Q: The target is a DUF7678 domain-containing protein: MKITIKKLGQYPWREGTVEGHHFQAAVYDEPSVYGINEGRISKLMVWDEAKRQGRRGYSRTTLMNYDRGWDIEPEARHKALIDELVSYLENLPPYEN
The starting antibody Fv is: VH: QVQLQQPGTDLVKPGASVKLSCKASGYSFTNYDMHWVKQRPGQGLEWIGNISPLLGRINQNEKFKNKATLTVDKSSSTAYMHLSSLTSEDSAVYYCAIRRNLAAYWGQGTTLTVSS VL: DIVMTQSQKFMSTSVGDRVSVTCKASQNIDNALAWYQQKPGQSPKALIYSASTRVSGVPDRFTGSGSGTDFTLTISDVQSEDLTEYFCEQLSSAPYTFGGGTKLEIK

Predicted complex (target, then binder):
């Protein structure tokens, strides 16, 4: 599975791609009850940019959104992808490393 | 709907071991940690620990460090708690629970009786 | 470990009354507190999380308040089905701990 990642601004934000899908995450150094699986990720969104259509602006297709609770759970076809991304983010070193 | 199915009762002898089960349905099993809680008759509730079905991470109350072992089987959406070296102090109702968006959902509980 | 104290084990009330159940934490837990109802022979049922947020489907006669160390569950217009036991739980740090319980009884 191909994942790219970099810091986004300041702690705890990160952004990147997973199999070509965009993601943005708040990954804390310590777990909490607010995180996915009570872990380190308190916010995570994964999305695709829609193709431009005529004079309309870009739109976004959201694959999942977690914001201290599930807002949009991934559909079954995306679940394995999202689970692997979550596992990857959980295993990141502390932010300052 | 969230459902956590536990066997209603189990009777075991002192010194034996038991493996309590909690079968989950109505949600994505890997989205939430499974928690285990002990309640003795006339006693309060005691948090035993939790396990992440996705990550395998276990947090456990030190009191139960050498008593309880938590595992999951993702293929059957089932969480397990193994209790070893049973004594009468282990006679209790044991609940599994998840927190979905901070709201807790509890199984029906298994009443364990350790009797000589 | 954070000790959660429910100082009253029993409280007498009548249908239609307003009653308040208290819970005190041994240290600051911000708003990381849940309230549960437990009827005899049943598992706990969540009423309140984050100190004051009602679980979906819980009647609005149940109100949670407080932060820091002192928390209150208030039941307005008590119904006969409310005459049972209530527990608080802190979720600030593991091991998560519960209050000893408060049983509401008919006066």
């Amino acid at each position: 599975m191909k994942i790219t990642i970099k810091k986004l601004g300041q702690y705890p934000w990160r952004e990147g791609t997973v199999e070509g899908h965009h993601f943005q995450a708040a990954v804390y150094d310590e777990p909490s009850v607010y995180g996915i699986n009570e872990g380190r990720i308190s916010k995570l969104m994964v999305w695709d940019e829609a193709k431009r259509q005529g004079r309309r602006g870009y739109s976004r297709t959201t694959l999942m959104n977690y914001d201290r609770g599930w807002d949009i759970e991934p559909e079954a076809r995306h679940k394995a992808l999202i689970d692997e991304l979550v596992s990857y983010l959980e295993n990141l070193p502390p932010y300052e490393n | 709907q969230v459902q956590l199915q536990q066997p209603g009762t189990d009777l075991v002898k002192p010194g034996a071991s038991v493996k309590l089960s909690c079968k989950a349905s109505g949600y994505s099993f890997t989205n939430y940690d499974m928690h285990w809680v002990k309640q003795r008759p006339g006693q309060g509730l005691e948090w035993i620990g939790n396990i992440s079905p996705l990550l395998g991470r276990i947090n456990q109350n030190e009191k139960f460090k050498n008593k309880a072992t938590l595992t999951v089987d993702k293929s059957s959406s089932t969480a397990y708690m193994h209790l070893s070296s049973l004594t009468s102090e282990d006679s209790a109702v044991y609940y599994c629970a998840i927190r979905r968006n901070l709201a807790a959902y509890w199984g029906q509980g298994t009443t364990l009786t350790v009797s000589s | 470990d954070i000790v959660m104290t429910q100082s009253q084990k029993f409280m007498s009330t009548s249908v239609g009354d307003r009653v308040s159940v208290t819970c005190k934490a041994s240290q600051n837990i911000d708003n990381a507190l849940a309230w549960y109802q437990q009827k005899p022979g049943q598992s706990p049922k969540a009423l309140i999380y984050s100190a004051s947020t009602r679980v979906s489907g819980v009647p609005d006669r149940f109100t949670g308040s407080g932060s820091g160390t002192d928390f209150t569950l208030t039941i307005s217009d008590v119904q006969s089905e409310d005459l049972t036991e209530y527990f608080c739980e802190q979720l600030s740090s593991a091991p998560y701990t519960f209050g000893g319980g408060t049983k509401l009884e008919i006066k």
Where do they meet?

A: The heavy chain does most of the binding, covering target loop residues Val33, Tyr34, Asn37, Glu38, Gly69, Trp70 and Glu73, and helical Lys79, Asp83, Val86, Ser87 and Glu90. Numbering is sequential along each chain. All structures and binding changes here are computed predictions, not observations.

Q: Round 1 pairs heavy p.Thr30Ile and p.Leu55Ile. In CDR-H1, Thr30 hydrogen-bonds to target Asn37, Lys79 and Asp83; in CDR-H2, Leu55 rests on target Ser87 and Glu90. Does affinity rise?

A: No, predicted affinity falls sharply, and no reliable pose emerges. Losing threonine's hydroxyl may matter, but either mutation could be responsible.

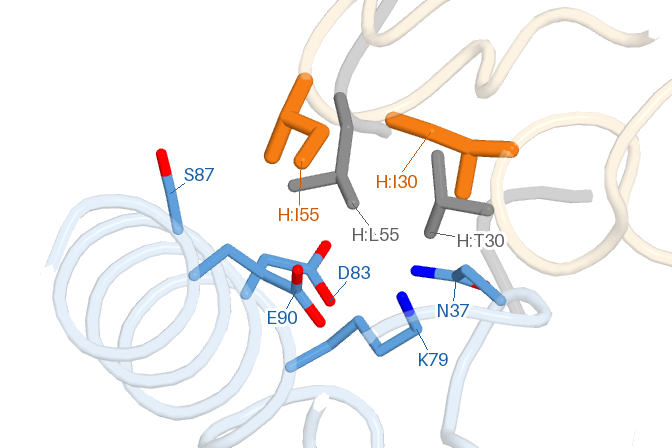
Heavy p.Thr30Ile and p.Leu55Ile with target Asn37, Lys79, Asp83, Ser87 and Glu90 (old side chains gray, new orange, target blue). These views use one predicted model apiece and draw its polar contacts as dashes; the text follows the consensus of the predictions, so the two can differ.

Q: Round 2 brings heavy p.Ser28Asn and p.Asp33Arg. Ser28 grazes target Lys79; Asp33 lies against target Asn37 and Glu38. Is it true that recognition would suffer?

A: Not true; predicted recognition improves, making this the parent. Asn28 hydrogen-bonds to target Glu73 and contacts Lys79. Arg33 keeps the packing and adds hydrogen bonds to Asn37, while heavy Arg57 reaches target Asn91. Removing a negative charge beside Glu38 plausibly helps, though neither mutation is isolated.

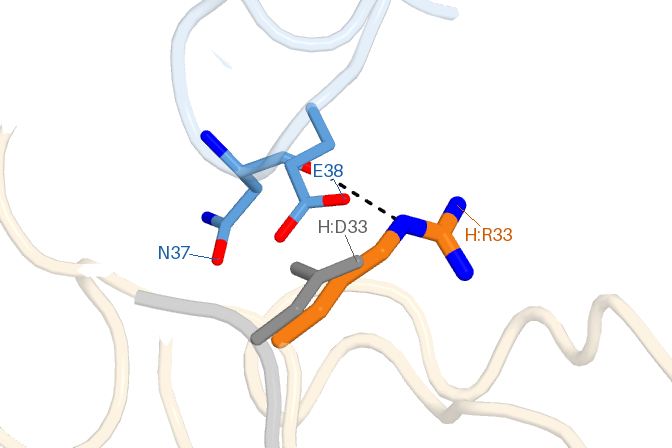
Heavy p.Asp33Arg with target Asn37 and Glu38.

Q: Round 3 changes those hydrogen-bonding residues with heavy p.Thr30His and p.Arg33Ser. Could this weaken the interaction?

A: Yes, it is predicted to. Both still bond to target Asn37, but His30 loses the bonds to Lys79 and Asp83, and Ser33 the packing on Asn37 and Glu38. Backbone bonding alone seems insufficient.

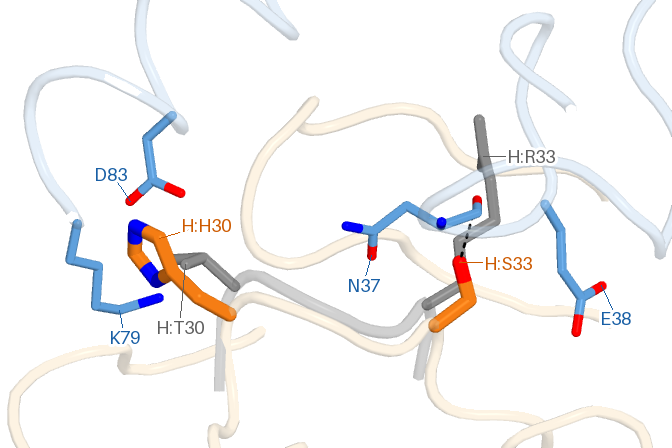
Heavy p.Thr30His and p.Arg33Ser with target Asn37, Glu38, Lys79 and Asp83.

Q: Round 4 combines heavy p.Leu54Tyr and light p.Leu91Gly. Leu54 sits on target Asp83 and Val86; Leu91 brushes target Val33. Is binding enhanced?

A: No, modelled binding is diminished. Tyr54 hydrogen-bonds to Asp83 but leaves Val86, and Gly91 bonds backbone to backbone with Val33. The pose shifts, and heavy Thr30 loses its bonds to target Asn37 and Lys79, perhaps outweighing those gains.

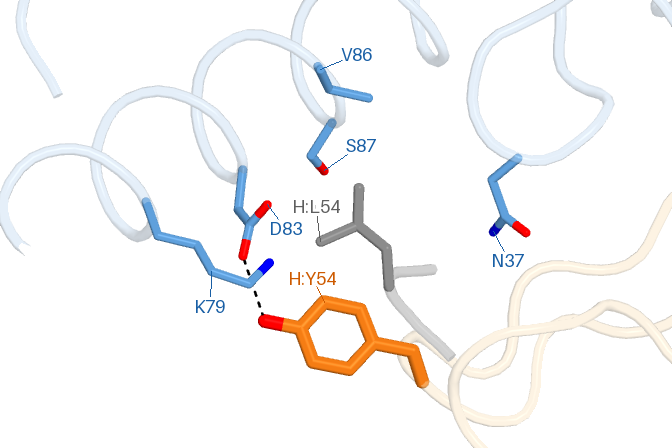
Heavy p.Leu54Tyr with target Asp83, Val86 and neighbors.

Q: For round 5, imagine heavy p.Leu55Ser and p.Arg99His. Leu55 covers target Ser87 and Glu90; Arg99, in CDR-H3, forms a salt bridge with target Glu38. How would affinity compare?

A: Predicted affinity is far below the parent's. Ser55 makes no stable contact, and His99 scarcely reaches Glu38. Both are probably too short, and histidine is usually uncharged.

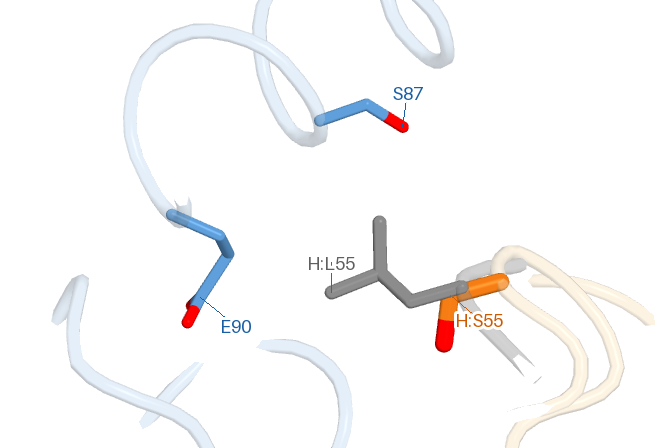
Heavy p.Leu55Ser with target Ser87 and Glu90.

Q: Round 6 has heavy p.Leu102Val and light p.Tyr96Gln. Leu102 lies on target Val33 and Tyr34; Tyr96 skims target Val33 and Glu38. Is this a gain?

A: No, predicted affinity is about unchanged, so the parent stays. Val102 keeps only Tyr34 and Gln96 loses contact, but light Ser50 gains a hydrogen bond to Tyr34, possibly compensating.

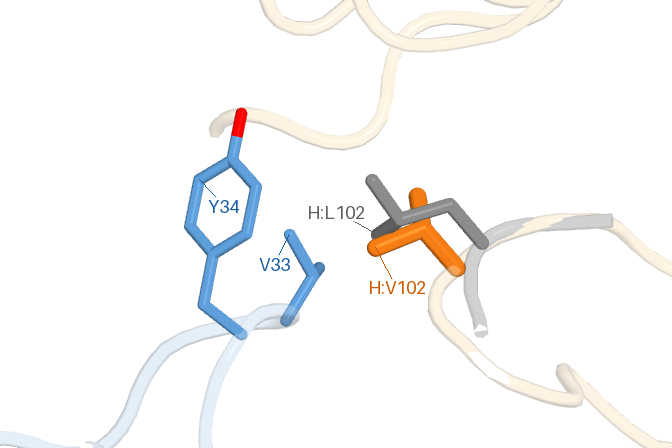
Heavy p.Leu102Val with target Val33 and Tyr34.

Q: In round 7, heavy p.Arg33Gln and p.Leu54Glu replace residues touching target Asn37 and Glu38, and Asp83 and Val86, respectively. Recognition would be impaired: true?

A: True, severely so in the prediction, with no dependable pose. The pair removes a positive charge and adds a negative one near target acids, which may favor repulsion.

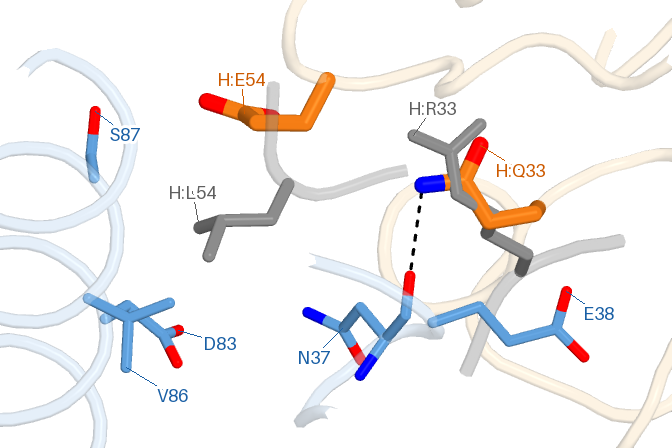
Heavy p.Arg33Gln and p.Leu54Glu with target Asn37, Glu38, Asp83 and Val86.

Q: Round 8 takes heavy p.Arg33His, at that same Asn37 contact, with light p.Asn31Leu, where asparagine grazes target Tyr34. Could binding weaken?

A: Yes, predicted binding weakens greatly, and the pose is uncertain. Histidine may lack arginine's reach and charge, though the light mutation could contribute.

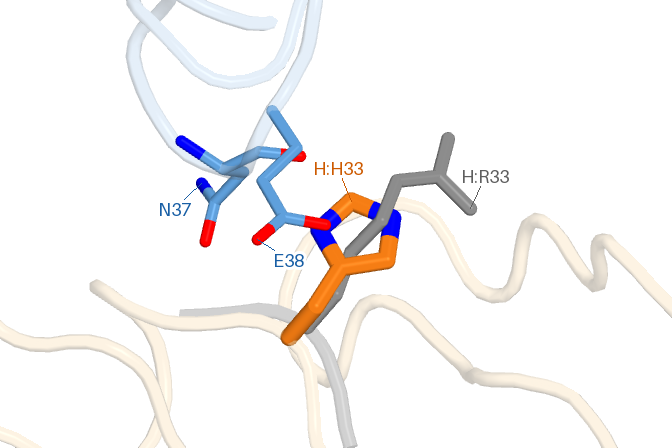
Heavy p.Arg33His with target Asn37 and Glu38.

Q: Round 9 is heavy p.Thr30Asp with p.Arg57Phe. Thr30 bonds to target Asn37, Lys79 and Asp83; Arg57 makes a salt bridge to target Glu90 and a hydrogen bond to Asn91. Is binding enhanced?

A: No, computed binding declines. Both replacements make only glancing contacts. Phenylalanine cannot supply arginine's polar bonds, and Asp30 may be repelled by target Asp83.

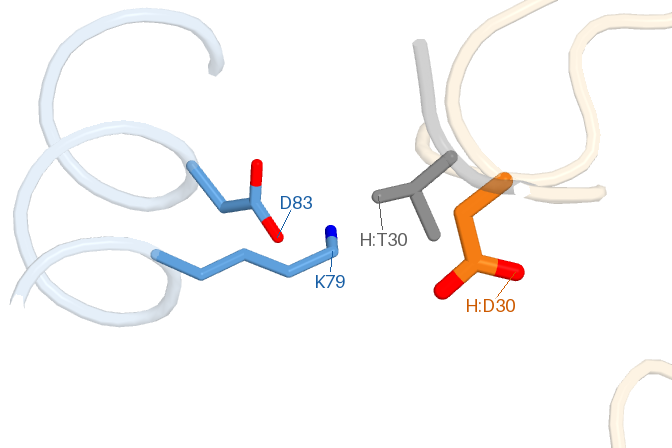
Heavy p.Thr30Asp with target Lys79 and Asp83.

Q: Suppose round 10 makes heavy p.Arg33Lys and p.Asn101Arg. Arg33 bonds to target Asn37; Asn101 touches target Gly69 and bonds to Trp70's backbone. Where does affinity land?

A: Below the parent's, by prediction. Lys33 packs without the Asn37 bonds, and Arg101 trades the Trp70 bond for a salt bridge to target Asp71. Positive charge apparently cannot replace well-placed hydrogen bonds.

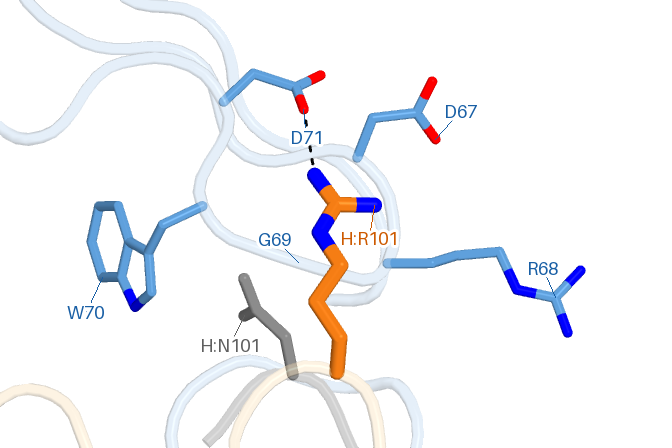
Heavy p.Asn101Arg with target Gly69, Trp70, Asp71 and neighbors.

Q: Round 11 joins heavy p.Leu54Val, over target Asp83 and Val86, with light p.Tyr96Arg, at the fringe of target Val33 and Glu38. Is affinity gained?

A: No, predicted affinity drops. Val54 keeps its contacts and adds target Asn37. Arg96 forms a salt bridge with Glu38, but heavy Arg99 loses its own, suggesting the arginines compete.

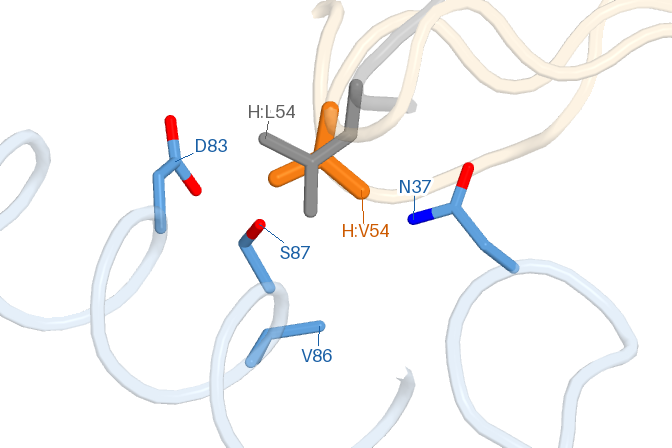
Heavy p.Leu54Val with target Asn37, Asp83, Val86 and Ser87.

Q: Round 12 uses heavy p.His35Arg and p.Leu54Tyr. His35 hydrogen-bonds to target Glu38, and Leu54 meets target Asp83 and Val86. Would recognition be impaired?

A: Yes, predicted recognition is far poorer, without a trustworthy pose. Another arginine may crowd Glu38, but Tyr54 also appears in weaker round 4, so the cause is unresolved.

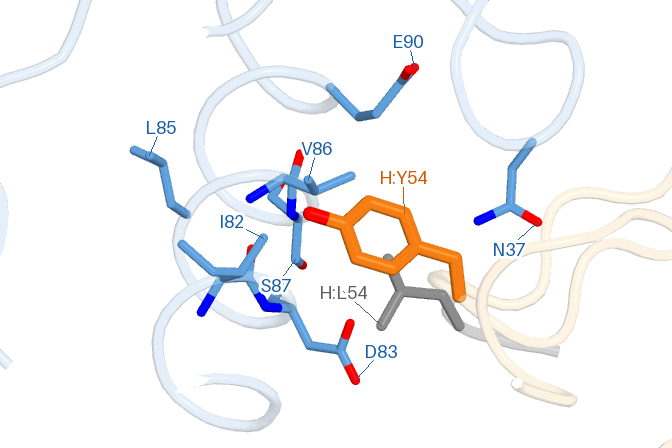
Heavy p.Leu54Tyr, laid onto the parent's pose, with target Asp83, Val86 and neighbors.

Q: Round 13 introduces heavy p.Leu102Glu, against target Val33 and Tyr34, and light p.Asn31Asp, in faint contact with Tyr34. Might the interaction weaken?

A: Yes, the model expects so. Glu102 keeps only Tyr34, and Asp31 stays peripheral. Valine also loses Val33 in round 6 without a net cost, so charge on this hydrophobic patch is a likelier problem.

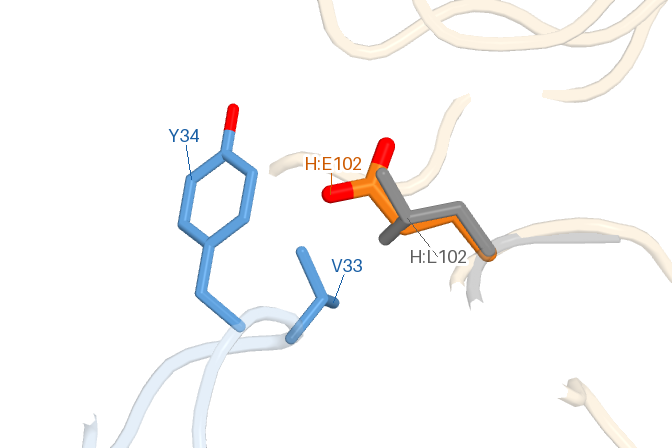
Heavy p.Leu102Glu with target Val33 and Tyr34.

Q: Round 14 pairs heavy p.Tyr32Phe and p.Ser52Tyr. Tyr32 rests on target Trp70 and bonds through its backbone to target Asn37, which Ser52 brushes. Is binding enhanced?

A: No, predicted binding is greatly diminished. Phe32 keeps both contacts, and Tyr52 packs against target Asn37 and Glu90. These contacts don't explain the loss.

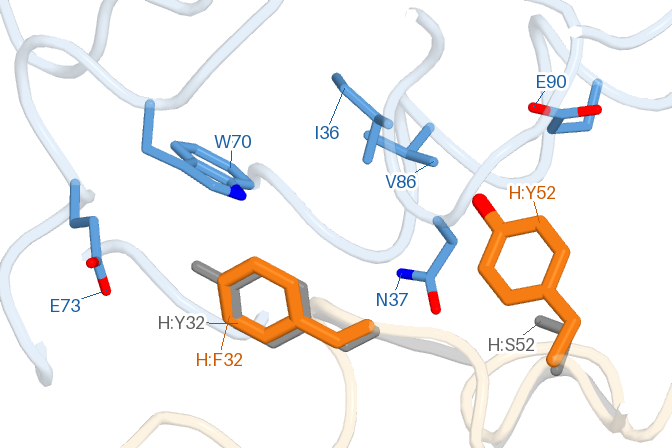
Heavy p.Tyr32Phe and p.Ser52Tyr with target Asn37, Trp70, Glu90 and neighbors.

Q: Imagine round 15 with heavy p.Arg33Tyr, against target Asn37 and Glu38, and heavy p.Leu102Phe, against target Val33 and Tyr34. How does affinity compare?

A: It is computed to be much lower, and no convincing pose forms. Rigid rings may fit poorly where flexible side chains sit.

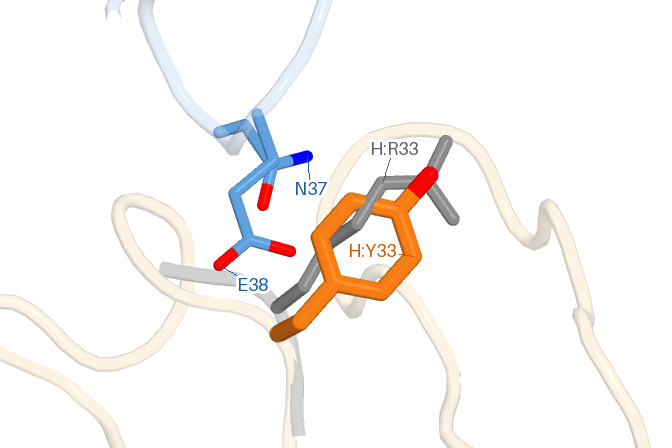
Heavy p.Arg33Tyr with target Asn37 and Glu38.

Q: Round 16 combines heavy p.Asn28Thr and light p.Ala94Leu. Asn28 bonds to target Glu73 and touches Lys79; Ala94 has no lasting target contact. Does affinity rise?

A: Yes, predicted affinity improves, and this becomes the parent. Thr28 keeps only the Glu73 bond, Leu94 makes no steady contact, and heavy Thr30 and Arg100 lose their links to target Asp83 and Glu73, respectively. The contacts leave the gain unexplained.

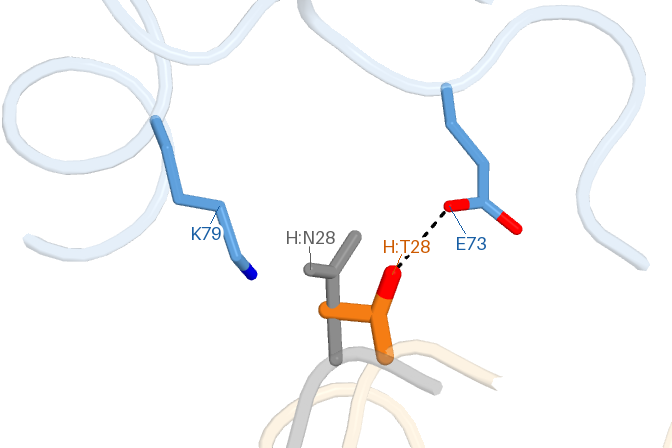
Heavy p.Asn28Thr with target Glu73 and Lys79.

Q: Round 17 brings light p.Ala32Asp and p.Ser92Lys, where neither original residue steadily touches the target. Is it true that recognition would suffer?

A: Not true; modelled recognition improves, and both are carried forward. Asp32 packs against and hydrogen-bonds to target Tyr34, while Lys92 makes no steady contact. The new bond is a plausible cause, though not isolated.

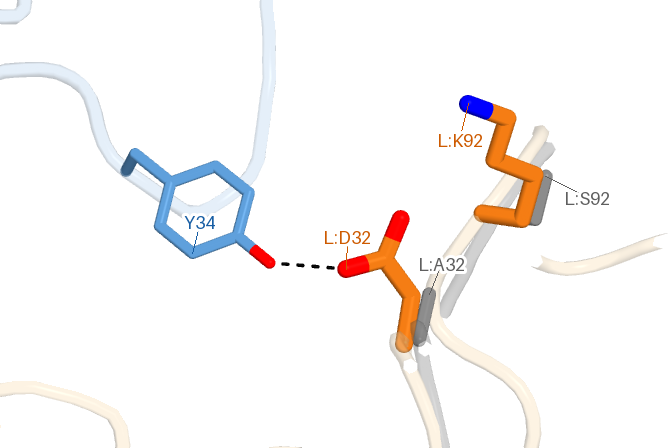
Light p.Ala32Asp and p.Ser92Lys with target Tyr34.

Q: Round 18 has heavy p.Arg33His, against target Asn37 and Glu38, and heavy p.Leu55Asn, against target Ser87 and Glu90. Could this weaken the interaction?

A: Yes, greatly, in the prediction, leaving no reliable pose. Losing both arginine's bonding and leucine's packing could account for it.

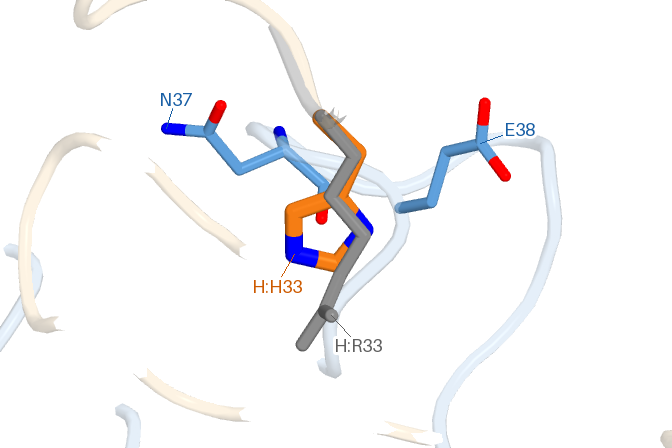
Heavy p.Arg33His with target Asn37 and Glu38.

Q: Which design is best overall?

A: The round 17 design, carrying heavy p.Ser28Thr and p.Asp33Arg and light p.Ala32Asp, p.Ser92Lys and p.Ala94Leu. Its interface is confidently modelled, and its predicted binding is far better than the start's. Its sequence is: VH: QVQLQQPGTDLVKPGASVKLSCKASGYTFTNYRMHWVKQRPGQGLEWIGNISPLLGRINQNEKFKNKATLTVDKSSSTAYMHLSSLTSEDSAVYYCAIRRNLAAYWGQGTTLTVSS VL: DIVMTQSQKFMSTSVGDRVSVTCKASQNIDNDLAWYQQKPGQSPKALIYSASTRVSGVPDRFTGSGSGTDFTLTISDVQSEDLTEYFCEQLKSLPYTFGGGTKLEIK

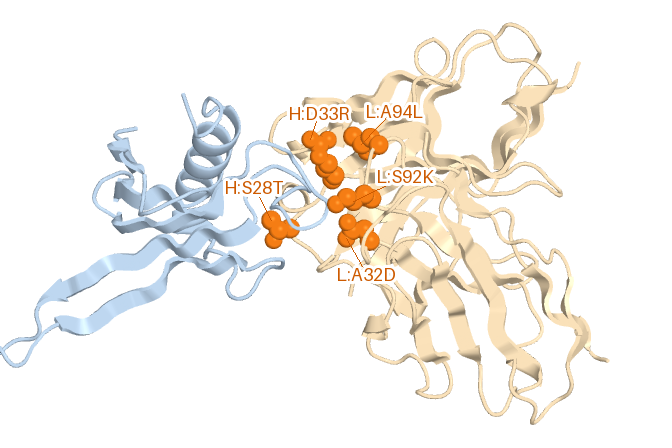
The final complex, target pale blue and binder pale orange, with changed side chains as orange spheres.

Q: What does this target want from a binder?

A: The predictions favor heavy Arg33 against target Asn37 and Glu38, with heavy His35 and Arg99 bonding to Glu38. They favor small polar residues at heavy 28, 30 and 31 for target Glu73 and Lys79, and heavy Tyr32 and Asn101 at target Trp70. Along the helix, they favor leucines at heavy 54 and 55, with Arg57 reaching target Asn91. Target Val33 and Tyr34 suit an aliphatic residue at heavy 102, and Tyr34 a hydrogen-bond acceptor at light 32.

Since mutations come in pairs, individual effects remain inferences. Still, the predictions argue against replacing heavy Arg33, Thr30 or Leu55, crowding target Glu38 with more arginines, and putting acids at heavy 30, 33, 54 or 102 or aromatic rings at heavy 52 or 54.